User: The target is a flavin reductase from Pseudomonadota: MVDINAFRDGMAMLASAVTVVTTGGPHGRAGFTATAVSSVTDQPPTLLVCMNRASYAHPMFTGNGTLCVNVLASDQQSVSGLFADRNVTMDERFARVGWQTLETGSPALDDALVSFDCRIVHTADFGSHSVFFCEVEAICQGEAHDGLVYFDRAYHGVGDADVVTA

The starting design is a 68-residue minibinder: MSYYYLFDGSGNLLSKGLAEDYPEEDGSIAVIANEEISEEEALREANFYLLNFGDRDSDEPIVVEVKR

In silico complex, binder last:
Amino acid sequence: MVDINAFRDGMAMLASAVTVVTTGGPHGRAGFTATAVSSVTDQPPTLLVCMNRASYAHPMFTGNGTLCVNVLASDQQSVSGLFADRNVTMDERFARVGWQTLETGSPALDDALVSFDCRIVHTADFGSHSVFFCEVEAICQGEAHDGLVYFDRAYHGVGDADVVTA
Amino acid sequence: MSYYYLFDGSGNLLSKGLAEDYPEEDGSIAVIANEEISEEEALREANFYLLNFGDRDSDEPIVVEVKR
Repeated sequence: MVDINAFRDGMAMLASAVTVVTTGGPHGRAGFTATAVSSVTDQPPTLLVCMNRASYAHPMFTGNGTLCVNVLASDQQSVSGLFADRNVTMDERFARVGWQTLETGSPALDDALVSFDCRIVHTADFGSHSVFFCEVEAICQGEAHDGLVYFDRAYHGVGDADVVTA
Repeated sequence: MSYYYLFDGSGNLLSKGLAEDYPEEDGSIAVIANEEISEEEALREANFYLLNFGDRDSDEPIVVEVKR
């Protein structure tokens, strides 16, 4: 097995969009900051989200069967921190941000670059995590243009000024 | 020698010292490094772990080992 520290150091160099993944429904409202999000296919439009099975919120996600992926704008670092703060309750997190629902009841956060409102169609467990395969039911485009990225263990904003040209 | 850096759930430093003196605290995240590092570097290690592998919303302490 590869050294865990080498794996973590390598993953720190994989630049990732910062998201907040939310759920809402009869099993409760929850959300967490996540970078383990990817497209899977566009036939049908499907993304994946990885979630630690030890999270208090995990049964809310599986119970509701829905989630919303909120891709954060570069000026939403404080929202990223809020949804990763282990001392802030779920009710308090959602009291400190604006949000609405689209189709599923899962919160779409105001001012996000884009929100993908999804139904969980398959779950695969591996090690400490679940992989949720999520069919997209609705999308809300925000007005912000610049994204929030996590790279080299730090937040970065990425926009038009960072476009790499030949 | 190994060193510990203990943070609460919000990322505030609670204490630091030699790893043999590490106080296990419910709801904390600890960074244990094989050399002395800055408090800022230790916090970045903790935050990276939480963001990439998911925070456990439980009372169990989280320990992140750092090898330089």

Where do they meet?

Advisor: The binder's helix lies against target F7, R8, M11, A12, Y150 and R153, while its loops reach the target loops around S55 and R86. All structures and outcomes here are computed, with a score from a prediction, not an experiment, deciding each comparison. Each mutant is compared with the reference, the best design so far.

User: What does D57S do? This binder loop aspartate hydrogen-bonds to target S55 and rests against target Y56.

Advisor: The score is about level, so the reference stays. Serine hydrogen-bonds to the backbone of target A54 and Y56, which probably compensates for the lost bond.

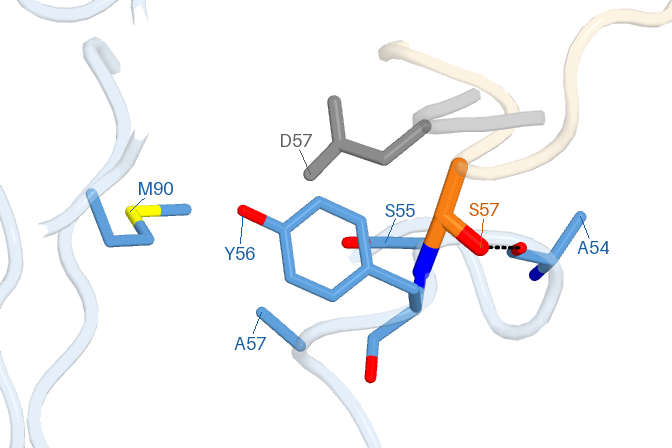
D57S near target A54, S55 and Y56, with the old side chain gray, the new one orange and target residues blue. These views use one predicted model apiece and draw its polar contacts as dashes; only those that persist from model to model count as bonds in the text.

User: And R44K/D55N? Binder R44, in the helix, lies against target R153, and loop residue D55 only grazes target N52, S55 and R86.

Advisor: This mutant is expected to be a stronger binder and becomes the reference. Lysine keeps the contact with target R153, while asparagine settles against target A54 and S55, hydrogen-bonding to the backbone of the former. That closer fit may help, but neither substitution is tested alone.

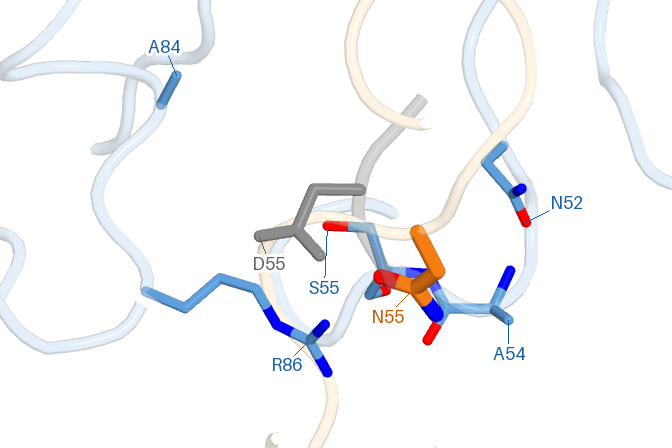
D55N with target N52, A54, S55 and R86.

User: What about F48L/R56Q? The binder's helical F48 sits among target R8, M11, A12, Y150 and R153, and its loop residue R56 hydrogen-bonds with target A84 and R86.

Advisor: The score hardly moves, and neither is kept. Leucine loses target M11 and Y150, while glutamine bonds to the backbone of target T33. A loss at one position could be masking a gain at the other.

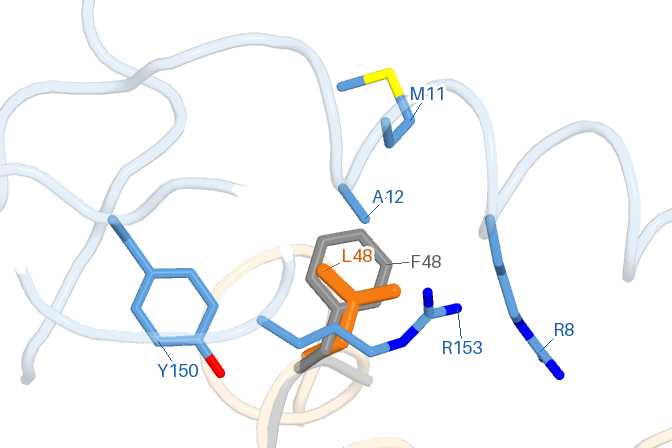
F48L with target R8, M11, A12, Y150 and R153.

User: How does E45R/D57L fare? Binder E45, in the helix, forms a salt bridge with target R153 but lies near target D9. Binder D57 now pairs with target R93 and touches target Y56 and M90.

Advisor: It is far inferior by the score and is dropped. The complex cannot be placed with confidence. Losing both salt bridges and putting an arginine beside target R153 are plausible causes, though their shares are unknown.

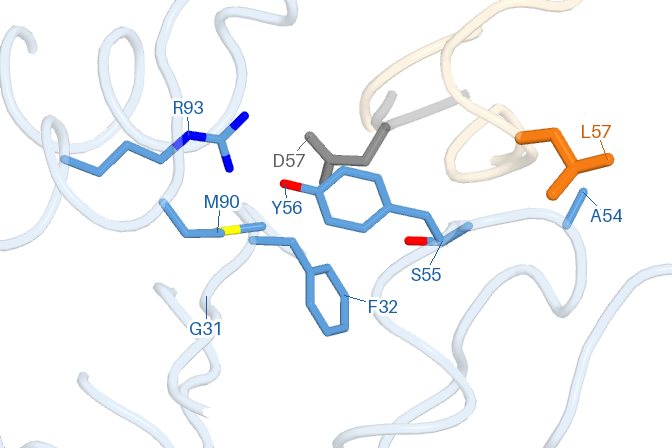
D57L, laid onto the earlier design's pose, with target S55, Y56, M90 and R93.

User: Binder G9, in a loop, makes a backbone hydrogen bond with target R86. What happens with G9A?

Advisor: A much weaker binder is expected, so glycine stays. Alanine presses against target R86 and N87, and the backbone bond disappears. Even a methyl group may be too much for this close approach.

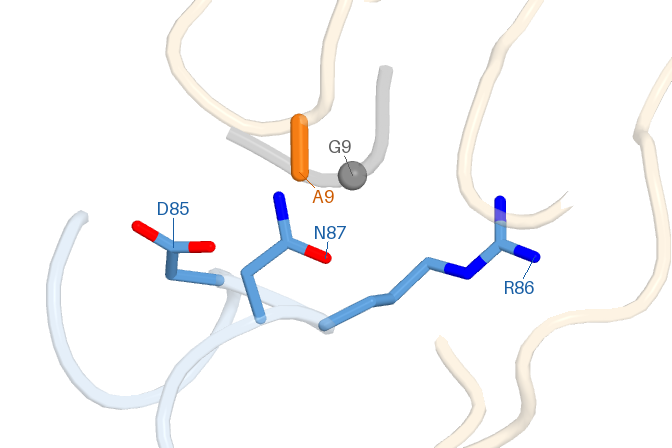
G9A with target D85, R86 and N87.

User: And N55L, replacing the binder asparagine that touches target A54 and S55?

Advisor: By the score it is inferior, and it is not kept. Leucine shifts to target F32, T33 and A84. Its side chain cannot hydrogen-bond to target A54, and the nonpolar packing apparently fails to make up for that.

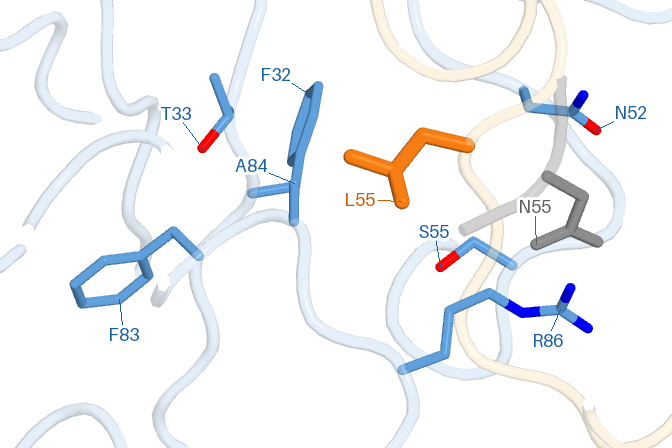
N55L with target F32, T33, S55 and A84.

User: What about F53M? This ring at the end of the binder's helix contacts target F7 and M11, and its backbone bonds to target N52.

Advisor: The mutant is expected to be a far weaker binder, so F53 remains. No reliable pose emerges. A flexible methionine probably cannot replace a flat, rigid ring against this hydrophobic patch.

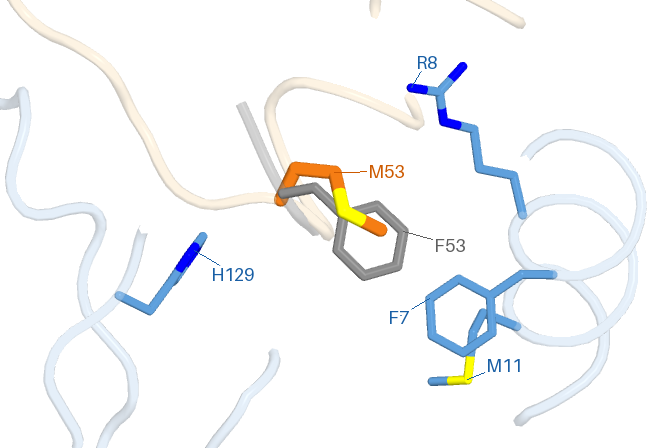
F53M with target F7, R8, M11 and H129.

User: What does R56S do? Binder R56 lies against target A84, bonding to its backbone and to target R86.

Advisor: It is far superior by the score and becomes the reference. Serine hydrogen-bonds to target R93 and the backbone of target F83. Binder G27 and I29 also gain contacts with target R86, and binder L50 with target A84, although binder D57 loses its salt bridge. Removing a long, positive side chain from between target arginines probably lets the surfaces settle together.

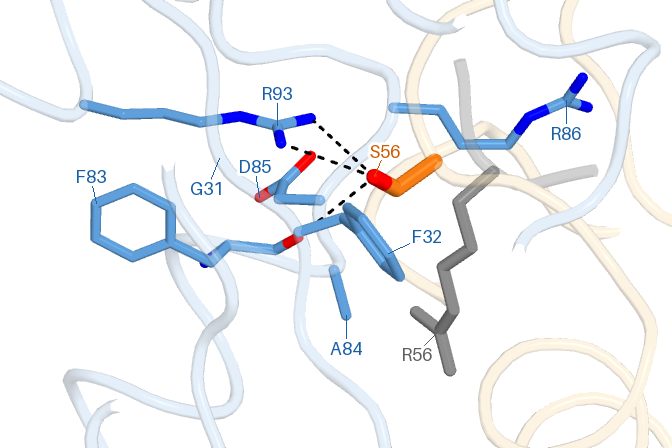
R56S with target F83, A84, R86 and R93.

User: And E25V/N55D? Binder loop residue E25 has no lasting target contact. Binder N55 now touches target N52 and S55 and hydrogen-bonds to target R86.

Advisor: This pair is expected to be a stronger binder, and both carry forward. Valine makes no lasting contact either, while the restored aspartate forms a salt bridge with target R86. Aspartate may suit the position now that the neighboring binder arginine is gone, but a contribution from E25V cannot be excluded.

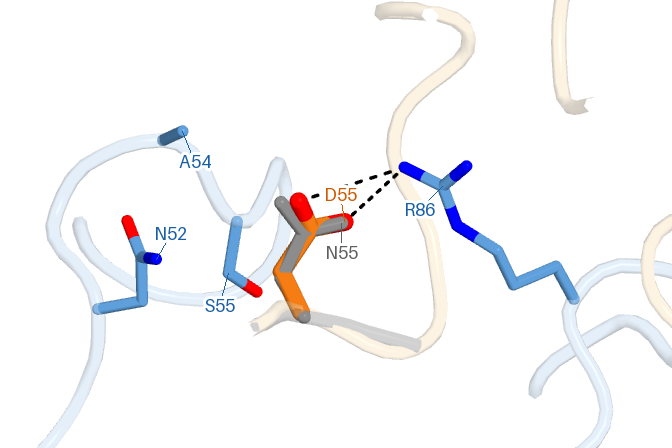
N55D with target N52, A54, S55 and R86.

User: Binder G54, just past the helix, only brushes target N52. How does G54K do?

Advisor: The score puts it far below the reference, so it is discarded. Lysine finds no steady partner, and binder I29, L50 and F53 each lose a contact. The loop may need a backbone shape that glycine adopts more easily.

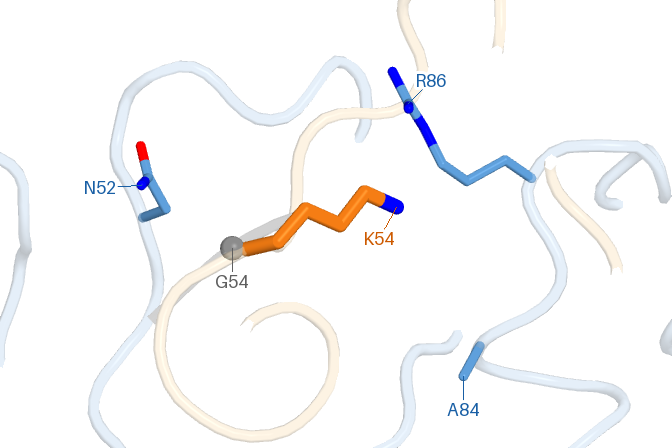
G54K with target N52, A84 and R86.

User: What about S56L, given that binder S56 bonds to target F83 and R93 and touches target A84?

Advisor: It is expected to be a comparable binder, and serine stays. Leucine nestles against target F32, T33 and A84, keeping the backbone bond to target R93. Serine's hydroxyl thus seems dispensable, suggesting that its earlier gain came largely from removing arginine.

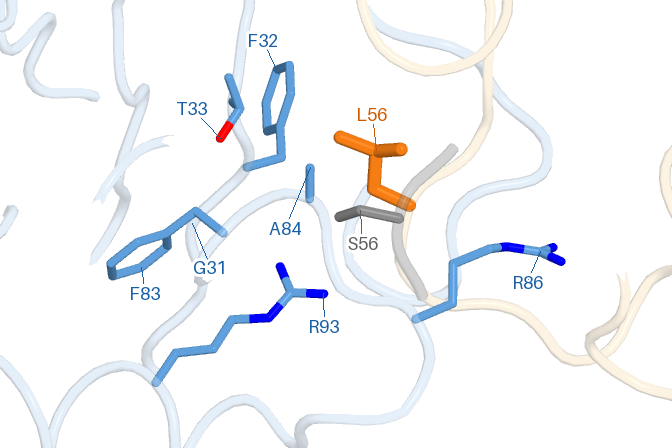
S56L with target F32, T33, A84 and R93.

User: And Y49L/E60V? Binder Y49, in the helix, leans on target R8, and the backbone of binder loop residue E60 bonds to target R86.

Advisor: The pair is far inferior by the score and is set aside. The prediction gives no trustworthy arrangement. Losing an aromatic face against one arginine, or a negative charge near another, could be responsible.

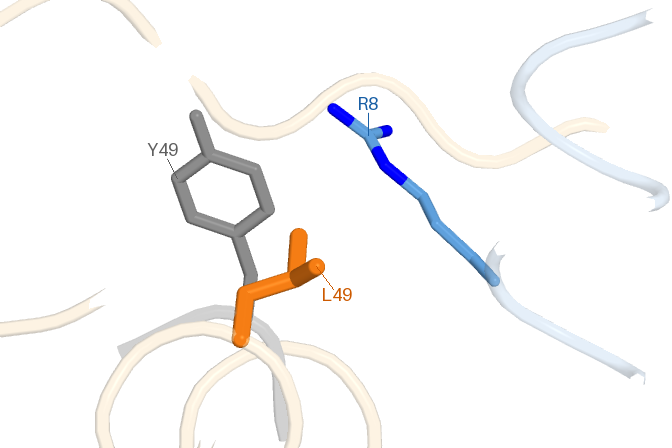
Y49L with target R8.

User: What happens with D55Y/V66I? Binder D55 has the salt bridge to target R86, and binder strand residue V66 just skims target N5.

Advisor: A far weaker binder is expected, and the reference stands. Tyrosine moves to target F32, A84 and R93, giving up the salt bridge, while isoleucine remains peripheral. The shift resembles that of N55L, making tyrosine the likelier cause, though it is not isolated.

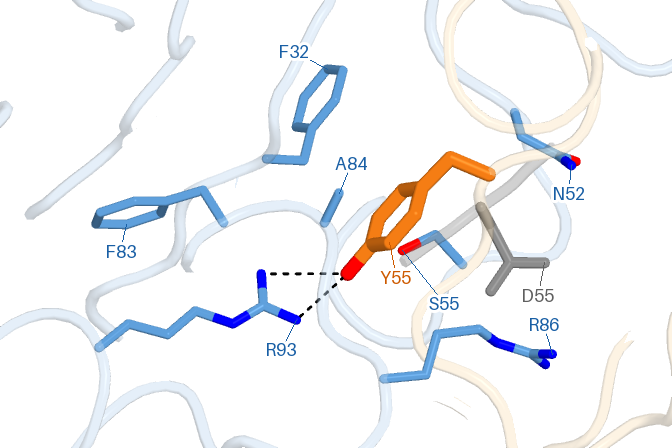
D55Y with target F32, A84, R86 and R93.

User: What about F48V, at the binder ring surrounded by target R8, M11, A12, Y150 and R153?

Advisor: By the score it is much inferior, so F48 stays. Valine reaches only target A12 and R153, and binder D55 and S56 lose hydrogen bonds. It is probably too short to fill the pocket, and its branching suits a helix poorly.

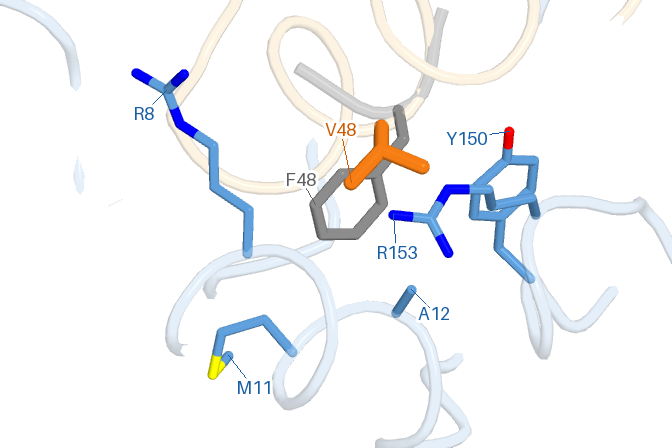
F48V with target R8, M11, A12, Y150 and R153.

User: And G27K/I62Q? Binder G27, in a loop, bonds through its backbone to target R86, and binder I62, in a strand, rests against that same arginine.

Advisor: The mutant is expected to be a much weaker binder and is not adopted. Lysine keeps the backbone bond, but glutamine scarcely reaches target R86, and binder I29 and D55 lose contacts with it too. Added positive charge, lost packing or both may unsettle this site.

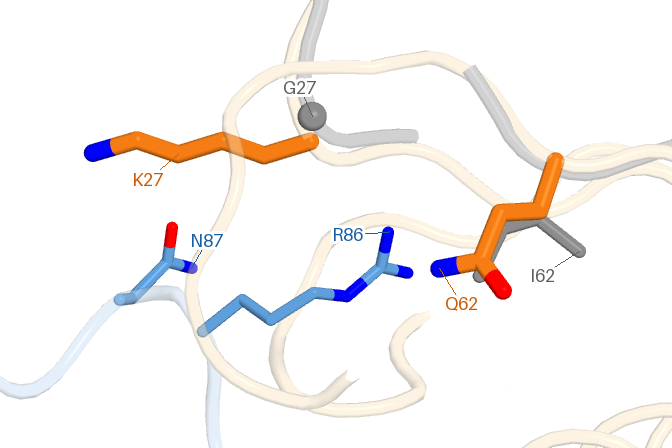
G27K/I62Q with target R86 and N87.

User: What does V66L do, where the binder's valine has only slight contact with target N5?

Advisor: The score is essentially unchanged, and valine stays. Leucine makes equally little contact, so this edge position seems to contribute little.

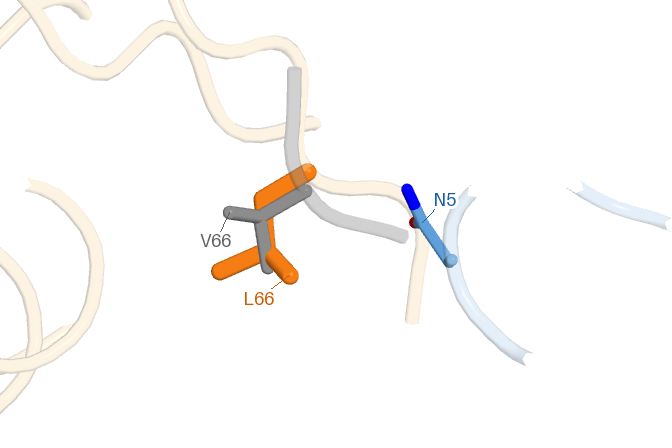
V66L with target N5.

User: Which design comes out best?

Advisor: The one carrying E25V/R44K/R56S, with position 55 back at aspartate. It is far superior to the start by the score, and its predicted interface is confident: MSYYYLFDGSGNLLSKGLAEDYPEVDGSIAVIANEEISEEEALKEANFYLLNFGDSDSDEPIVVEVKR

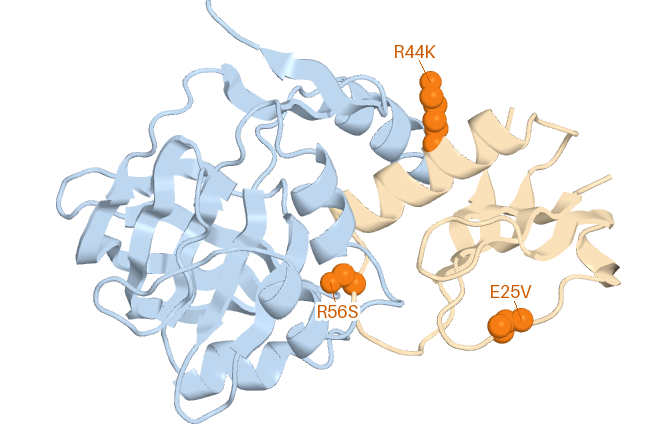
The whole final complex, with the target pale blue, the binder pale orange and side chains that differ from the start as orange spheres.

User: What does this target want from a binder?

Advisor: The predictions favor aromatic rings on the binder's helix, with F48 among target M11, A12 and Y150, and F53 against target F7. Binder Y49 on target R8 and E45 paired with target R153 also look worth keeping, though each is changed only within a pair.

They also favor surrounding target R86 with backbone hydrogen bonds, nonpolar packing from binder I29 and I62, and a salt bridge from binder D55. Binder position 55 does best small and polar, while 56 does well uncharged, as serine or leucine. Positions 9 and 54 favor glycine, whereas 57 tolerates serine and 66 tolerates leucine.

The changes to avoid are valine at binder position 48, methionine at 53, bulky hydrophobic side chains at 55 and, probably, added positive charge near target R86, R93 and R153.